Editing a minibinder against an AraC-type sugar-binding domain

A methionine on one of the target's helices offers its flexible, greasy side chain to the binder, with a glutamate one turn away and a loop bearing more methionines nearby. The target is an AraC-type arabinose-binding/dimerisation domain-containing protein from Actinomycetota, possibly just one domain of it. The binder has 63 residues in three helices. All structures and binding effects here are computed, and none is measured.

Target sequence: MSTEATTRPRRGISIFRAEEAIPIVETDFMAMPQMTGEALAAGGPEIFMASAPGTDVRVAVRQTPEEGGFSILHVWFKADYPVPRHSHDADCLYYIVSGSAIMGTQTLRPGDGFFIPAGAPYGYNAGPEGVELLEIRHCVAQFNLQMLESNAGKWAAMADTIASHREAWEADTVSPTLAANRAAGAAST

Starting binder: MFSLAKKTQFLIDFYSQRRAELIAEGDPADADLIAALARSIEKLKEMQGFTQADVDEYLASLR

A model of the two together, with the target as the first chain:
Amino acid sequence: MSTEATTRPRRGISIFRAEEAIPIVETDFMAMPQMTGEALAAGGPEIFMASAPGTDVRVAVRQTPEEGGFSILHVWFKADYPVPRHSHDADCLYYIVSGSAIMGTQTLRPGDGFFIPAGAPYGYNAGPEGVELLEIRHCVAQFNLQMLESNAGKWAAMADTIASHREAWEADTVSPTLAANRAAGAAST
Amino acid sequence: MFSLAKKTQFLIDFYSQRRAELIAEGDPADADLIAALARSIEKLKEMQGFTQADVDEYLASLR
């Protein structure tokens, strides 16, 4: 008898709109951060949560491994936002679309990028104008966050940055990419 | 729209589950981690009632 009730979905051309991307915190796409005992003692979880006004991370594309597809996070880290040392359980390709990222002695600008293999520790800071970047993964249904920053001084420095930037971050509600798209749309009418 | 309280609750639930798992495993080497998780869970619960000014005051206290 027929077994056709369980056919795989067809893949076609699809369009993703920046304005329709879903905040990652409203999804289950990234697991909640795991922290070391030292990071916990330094106030890491509390500092991490307090940093939220400095971030706008959205799931722009989420195709499943069954689709053979990609995921894209559109990440906006606002002025000077410090991304602590961490790792993920999936490879990730990064691409800068606005502002700058500071990774060690390297300043990365629009058109620059970097690759982080699964398990590799890394961190960076948003530049003084902030940074927008894409995080691109292939065949990933979900990924983790292992927070690897264990230095209490670095956590305290992050707390200082949050305290000094919170009001400016909260007032800054439209990313450069979204602003440019809105301006282009208005000009074409 | 997510508030600080909702985001904080997701983390409280995650760490509470992680702590329960470590306790069930019973490894003595995890004793300090289990205690650190308990302290973080309690602070996060307090933070659910924080205004932005309360958050700033807390962050300043870490200096």

That methionine is the target's Met49. Binder helix 1 lies against it and the target's Met32 to Gln34 loop, helix 2 meets the target's Leu40, Pro45 and Glu46, and helix 3 reaches a target helix running from Ala159 to Arg166. Each round edits the reference, meaning the best binder so far, and is judged against it.

Round 1 is Leu37Ile, in helix 2, where the leucine rests against the target's Leu40. Compared with the reference, it is predicted to reduce affinity, and it is dropped. Isoleucine only grazes Leu40. The two side chains are the same size, but isoleucine branches closer to the backbone, which probably puts its bulk in a less useful place.

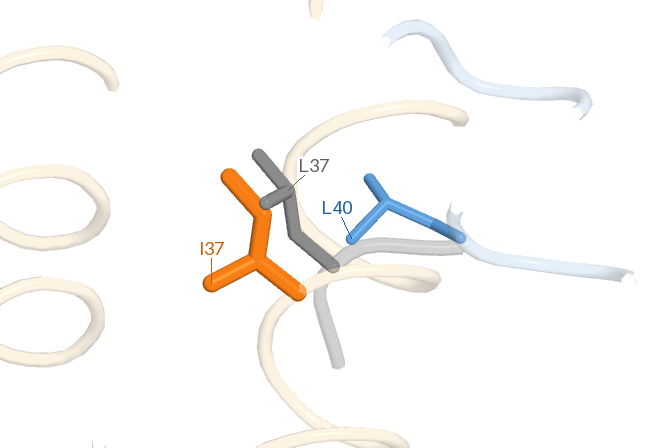
Leu37Ile beside target Leu40, with the old side chain gray, the new one orange and target residues blue. Each close-up shows one of several predicted models, with close polar atoms joined by dashes; the description keeps to bonds found in a majority of the models.

Round 2 combines Ala36Val in helix 2 with Leu59Asn in helix 3. Ala36 touches the target's Leu40, while Leu59 sits among the target's Ala50, Ala159, Ile162 and Ala163. Modeling suggests much poorer binding, and both are discarded. The variant cannot be placed reliably on the target. A polar amide in that nonpolar patch is a plausible cause, but so is crowding by valine.

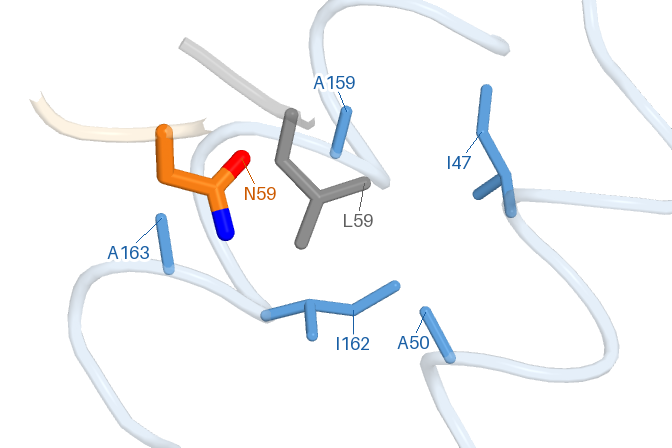
Leu59Asn laid onto the earlier design's pose, near target Ile47, Ala50, Ala159, Ile162 and Ala163.

Round 3 is Gln52Ser, in helix 3, where the glutamine just brushes the target's Arg166 and Glu170. When it is modeled, the complex is greatly stabilized, and this becomes the reference. Ser52 hydrogen bonds to Arg166 through both its backbone and its side chain. A short residue probably lets the arginine approach closely, and a hydroxyl has less freedom to lose on binding than a long glutamine.

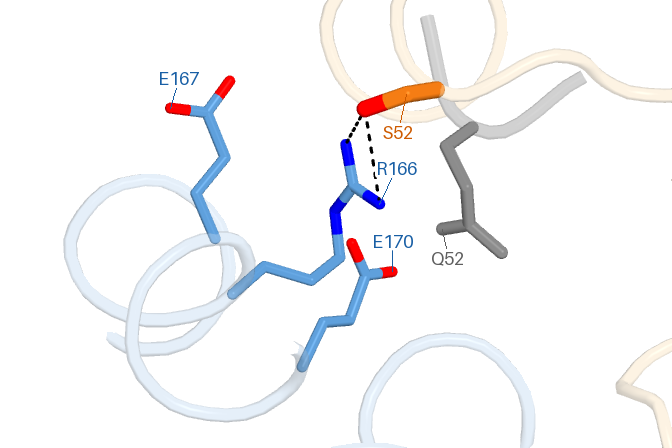
Gln52Ser with target Arg166, Glu167 and Glu170.

Round 4 makes Lys7Met and Phe10Leu in helix 1. Lys7 lies against the target's Val25 and Met49, and Phe10 against its Met32. With both engineered in, the target is expected to find the binder a tighter partner, so both carry forward. Met7 keeps the lysine's contacts and adds Met32, while Leu10 stays on Met32. Removing a charge from greasy surroundings is an appealing explanation, though neither edit is tested alone.

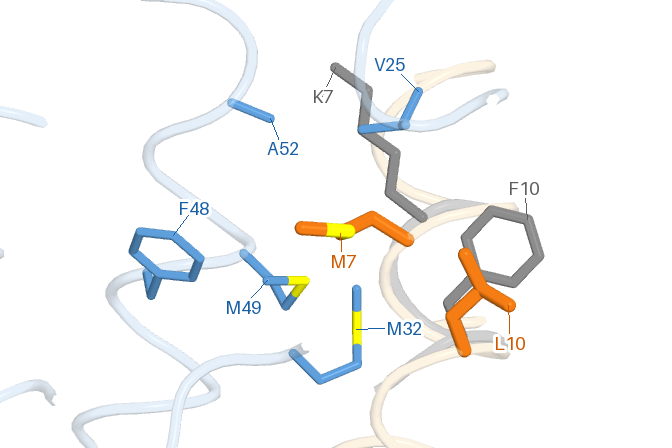
Lys7Met and Phe10Leu among target Val25, Met32, Phe48, Met49 and Ala52.

Round 5 pairs Ser3Ile, in the opening loop, with Leu59Val. Ser3 has no lasting target contact, and Leu59 here meets the target's Ala159, Ile162 and Ala163. Predicted binding moves neither up nor down, so the reference stays. Ile3 reaches the target's Val25 and Val59 keeps the leucine's partners. Binder Asp56 leans onto the target's Arg166, but Ser52 loses a hydrogen bond to it. Gains and losses may cancel.

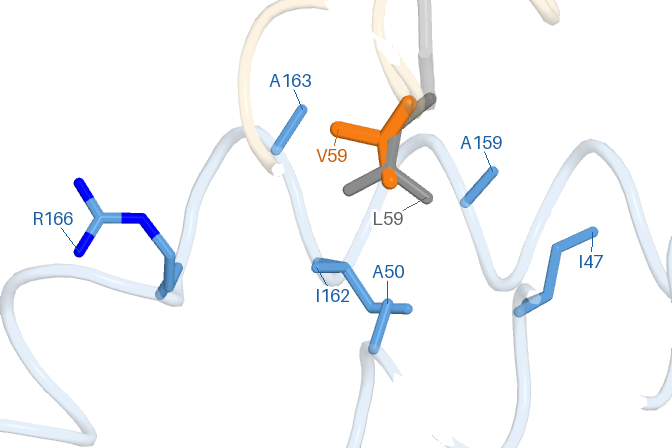
Leu59Val with target Ile47, Ala50, Ala159, Ile162, Ala163 and Arg166.

Round 6 is Ala29Glu, at a helix 2 position with no consistent target contact. The edit is predicted to preserve affinity and is not kept. Glutamate finds no partner either, so its charge presumably just sits in solvent.

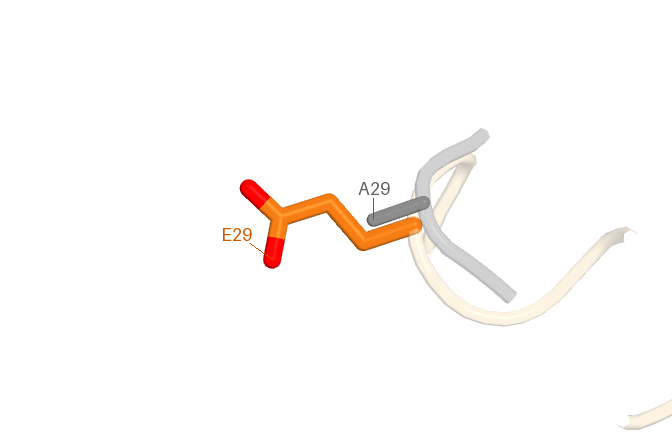
Ala29Glu, with no target residue close enough to be drawn.

Round 7 is Leu44Tyr, in helix 2, where leucine nestles against the target's Pro45 and Glu46. The calculation suggests far poorer binding, and leucine stays. Tyr44 still touches Pro45 and hydrogen bonds to Glu46, but the whole binder shifts. Its Lys43 and Tyr58 gain polar links to Glu46, while its Leu4, Met7 and Leu11 lose the target's Met49, Val25 and Met32, respectively. The ring seems too large here, and the new polar bonds apparently cannot repay the lost packing.

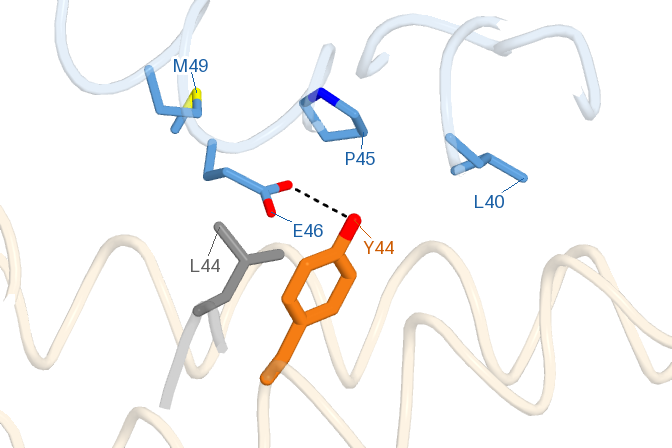
Leu44Tyr with target Leu40, Pro45, Glu46 and Met49.

Round 8 brings Tyr15Ala in helix 1 and Lys43Pro in helix 2. Tyr15 hydrogen bonds to the backbone of the target's Pro33 and leans on its Leu40 and Pro45, while Lys43 lies along the target's Glu46. The modeled complex is severely destabilized, and the pair is dropped. No dependable binding arrangement emerges. Either edit could be responsible, since alanine removes both ring and hydroxyl, and proline tends to break a helix.

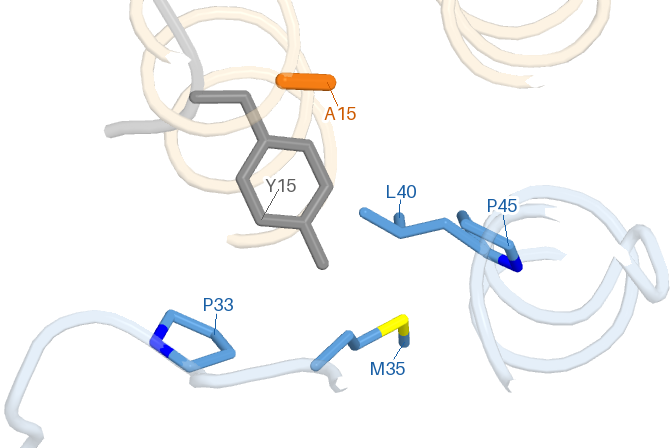
Tyr15Ala near target Pro33, Met35, Leu40 and Pro45.

Round 9 is Leu62Ile, at the end of helix 3, where leucine contacts the target's Ile47. The target is expected to find this an essentially unchanged partner, and the reference stands. Ile62 keeps Ile47 and adds the target's Ala156 and Ala159. This spot seems to accept either shape, and touching more residues does not automatically help.

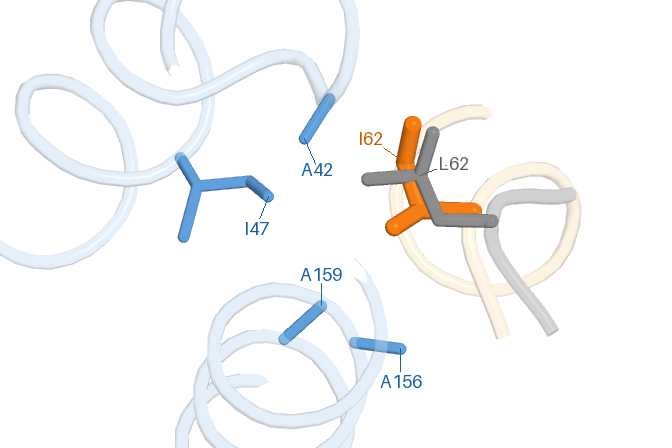
Leu62Ile with target Ala42, Ile47, Ala156 and Ala159.

Round 10 tries Met47His in helix 2 and Val55Gln in helix 3, where the old residues touch the target's Glu46 and Arg166, respectively. Predicted binding stays about level, and neither is kept. His47 contacts Glu46 and the target's Met49, while Gln55 meets the target's Ala50 instead of Arg166. Helix 1 also exchanges some contacts. Both positions may tolerate polar side chains of reasonable size, although opposing effects could be hidden.

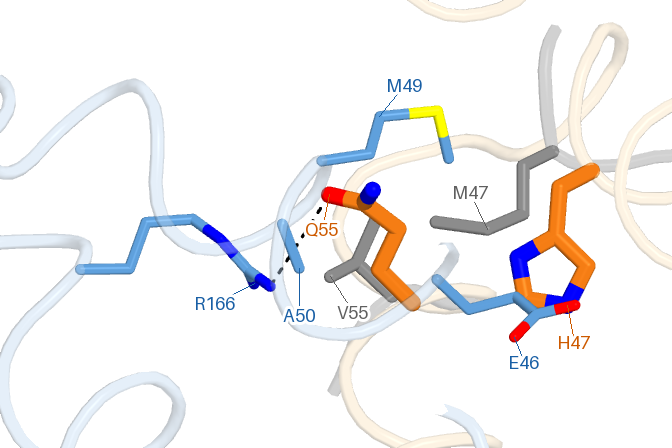
Met47His and Val55Gln with target Glu46, Met49, Ala50 and Arg166.

Round 11 is Lys6Arg, in helix 1, where lysine only skims the target's Glu26. Affinity is predicted to hold steady, so lysine remains. Arginine is just as marginal a contact. An opposite charge nearby probably offers little unless a real salt bridge forms.

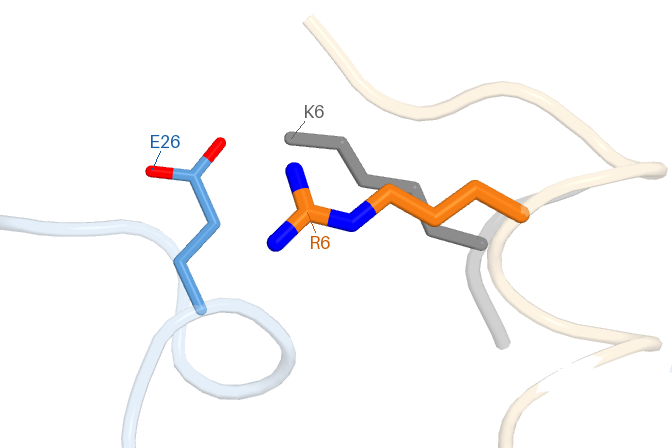
Lys6Arg near target Glu26.

Round 12 is Thr8Arg, also in helix 1, where threonine hardly reaches the target's Met49. The model suggests better binding, and this becomes the reference. Arg8 lies against Met49, likely using the hydrocarbon part of its long side chain while its charge stays solvated. Binder Met7 and Leu11 gain the target's Phe48, and binder Met47 gains Met49, while contacts of Met7, Leu11 and Tyr15 with the target's Val25, Pro45 and Leu40, respectively, lapse. Much the same reshuffling accompanies round 10 without benefit, which points toward the arginine itself.

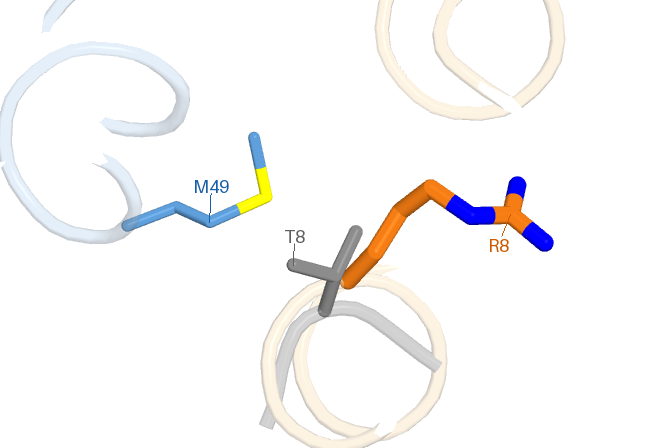
Thr8Arg beside target Met49.

Round 13 is Val55Ala, in helix 3, where valine now touches both Ala50 and Arg166 of the target. In the model the complex is strongly destabilized, so valine stays. Alanine has only a faint contact with Ala50. Since glutamine was tolerated in round 10, the likely requirement is enough bulk to fill this gap.

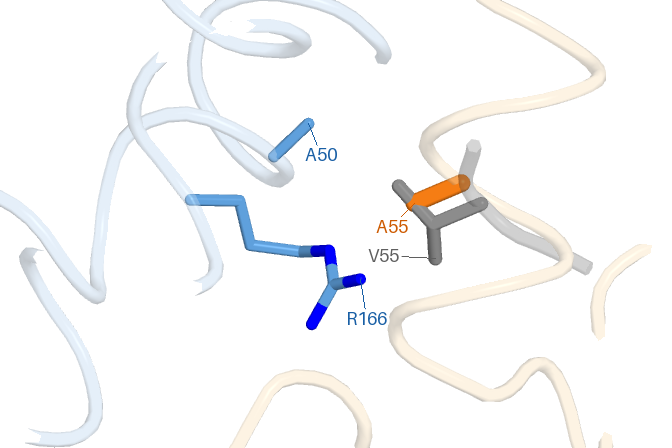
Val55Ala with target Ala50 and Arg166.

Round 14 makes Tyr15Ile and Arg18Leu in helix 1. Tyr15 has its hydrogen bond to the target's Pro33 backbone and rests on its Pro45, while Arg18 grazes the target's Gln34. The target is predicted to find this a far looser partner, and both are discarded. The binder's position becomes uncertain. Isoleucine is greasy but cannot make the tyrosine's hydrogen bond, a plausible cause, though the Arg18 edit may contribute.

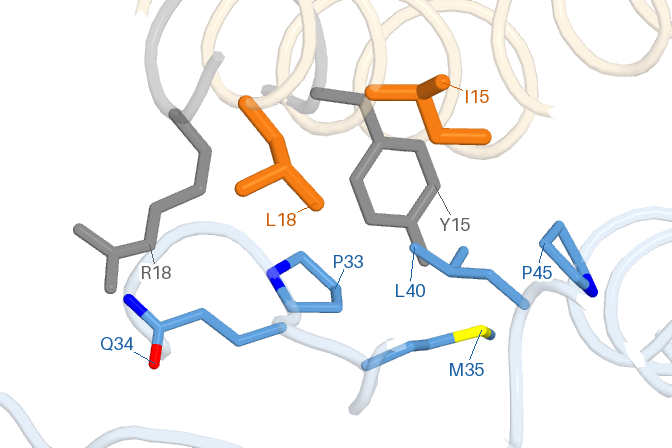
Tyr15Ile and Arg18Leu with target Pro33, Gln34, Met35, Leu40 and Pro45.

Round 15 combines Phe14Leu in helix 1 with Leu62Phe in helix 3. Phe14 covers the target's Met32 and Gln34, and Leu62 meets its Ile47. Predicted binding goes sharply downward, and the reference is unchanged. Leu14 retains only Met32, and Phe62 touches the target's Gly43 instead of Ile47. One side chain may be too small and the other too large, but their effects cannot be separated.

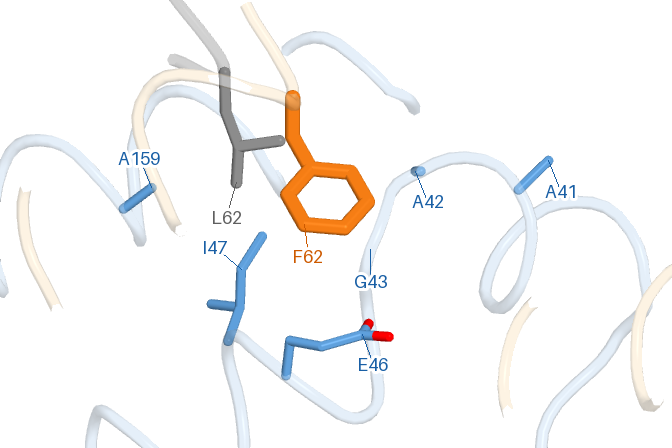
Leu62Phe near target Ala42, Gly43, Glu46, Ile47 and Ala159.

Round 16 is Leu37Lys, replacing the helix 2 leucine that rests on the target's Leu40. It is predicted to reduce affinity greatly and is dropped. The model no longer settles on a trustworthy complex. Together with round 1, this suggests that the position needs both leucine's nonpolar character and its shape.

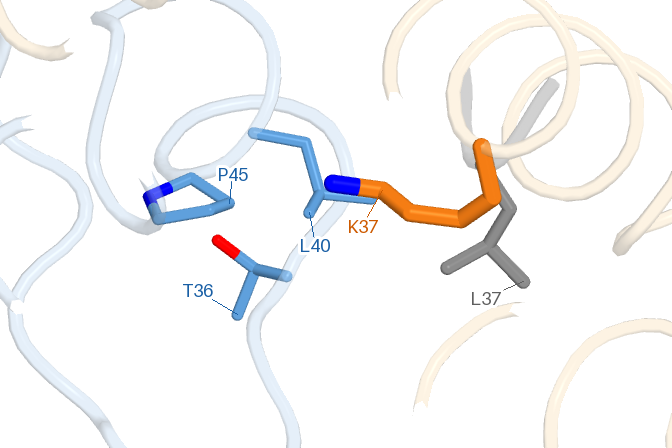
Leu37Lys laid onto the earlier design's pose, near target Thr36, Leu40 and Pro45.

Round 17 is Leu11Ile, in helix 1, where leucine is surrounded by the target's Met32, Pro33, Phe48 and Met49. The calculation suggests much poorer binding, so leucine stays. Ile11 keeps only Met49. Contacts rearrange elsewhere too, with binder Lys43 and Met47 leaving the target's Glu46 as binder Tyr58 hydrogen bonds to it. Branching near the backbone probably stops isoleucine from filling the pocket.

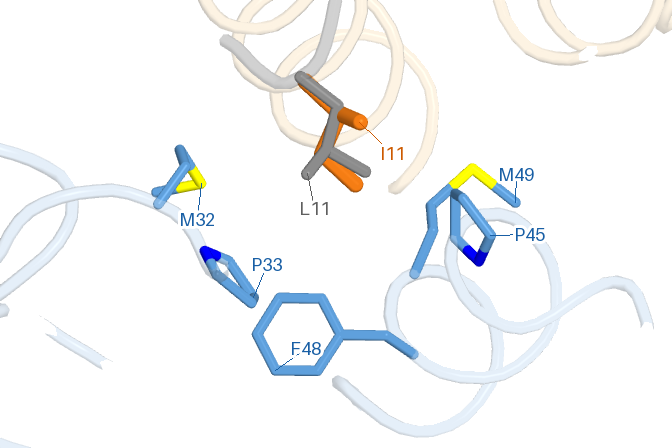
Leu11Ile among target Met32, Pro33, Pro45, Phe48 and Met49.

Round 18 pairs Tyr15Leu with Leu59Tyr. Tyr15 engages the target's Pro33 backbone and Pro45, and Leu59 fills the patch formed by the target's Ala50, Ala159, Ile162 and Ala163. When the pair is modeled, the complex is heavily destabilized, and neither is kept. No convincing placement is found. The lost hydrogen bond at 15 and an oversized ring at 59 are both reasonable suspects.

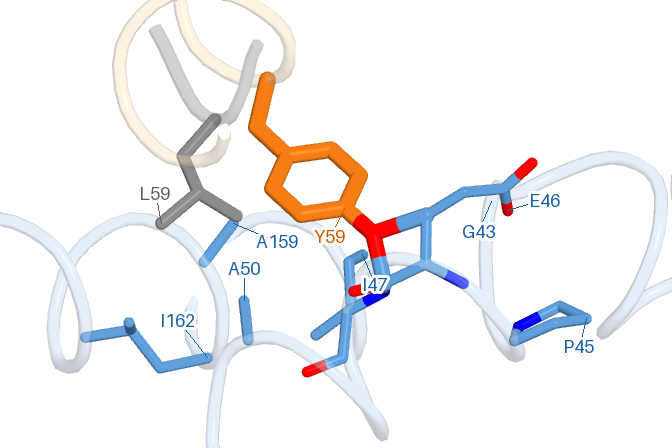
Leu59Tyr near target Ile47, Ala50, Ala159 and Ile162.

The best design overall is the reference from round 12, carrying Lys7Met, Thr8Arg, Phe10Leu and Gln52Ser. Its interface is modeled with confidence, and it is predicted to bind far better than the start.

Final binder: MFSLAKMRQLLIDFYSQRRAELIAEGDPADADLIAALARSIEKLKEMQGFTSADVDEYLASLR

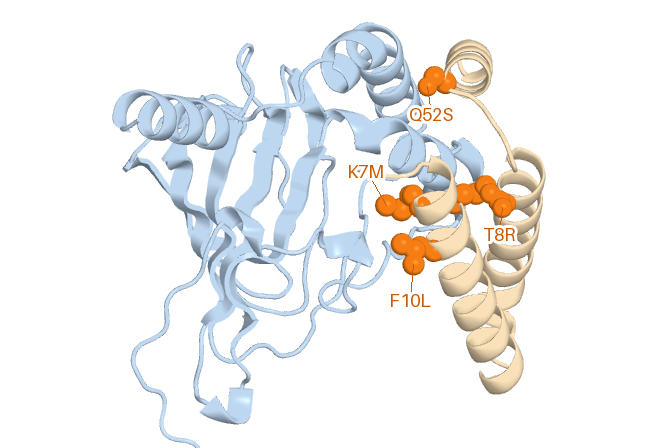
The final complex, with the target pale blue, the binder pale orange and side chains that differ from the start as orange spheres.

Against this target, the predictions favor close nonpolar cover of its Met32, Phe48 and Met49. That means leucine at binder position 11, the long arginine at 8, and methionine at 7 together with leucine at 10. Helix 2 does best with leucine at 37 against the target's Leu40 and at 44 beside its Glu46. In helix 3, the models favor a small hydrogen-bonding serine at 52 for the target's Arg166, something larger than alanine at 55, and medium aliphatic side chains at 59 and 62. Binder Asp56 and Arg63 form salt bridges with the target's Arg166 and Asp160, but are never edited. Binder Tyr15 and Phe14 look worth keeping, although they are only ever replaced alongside another edit.

The predictions argue against isoleucine at 11 or 37, lysine at 37, tyrosine at 44 and alanine at 55, and less certainly against rings at 59 or 62. The charged substitutions tried at peripheral positions 6 and 29 offer no predicted gain.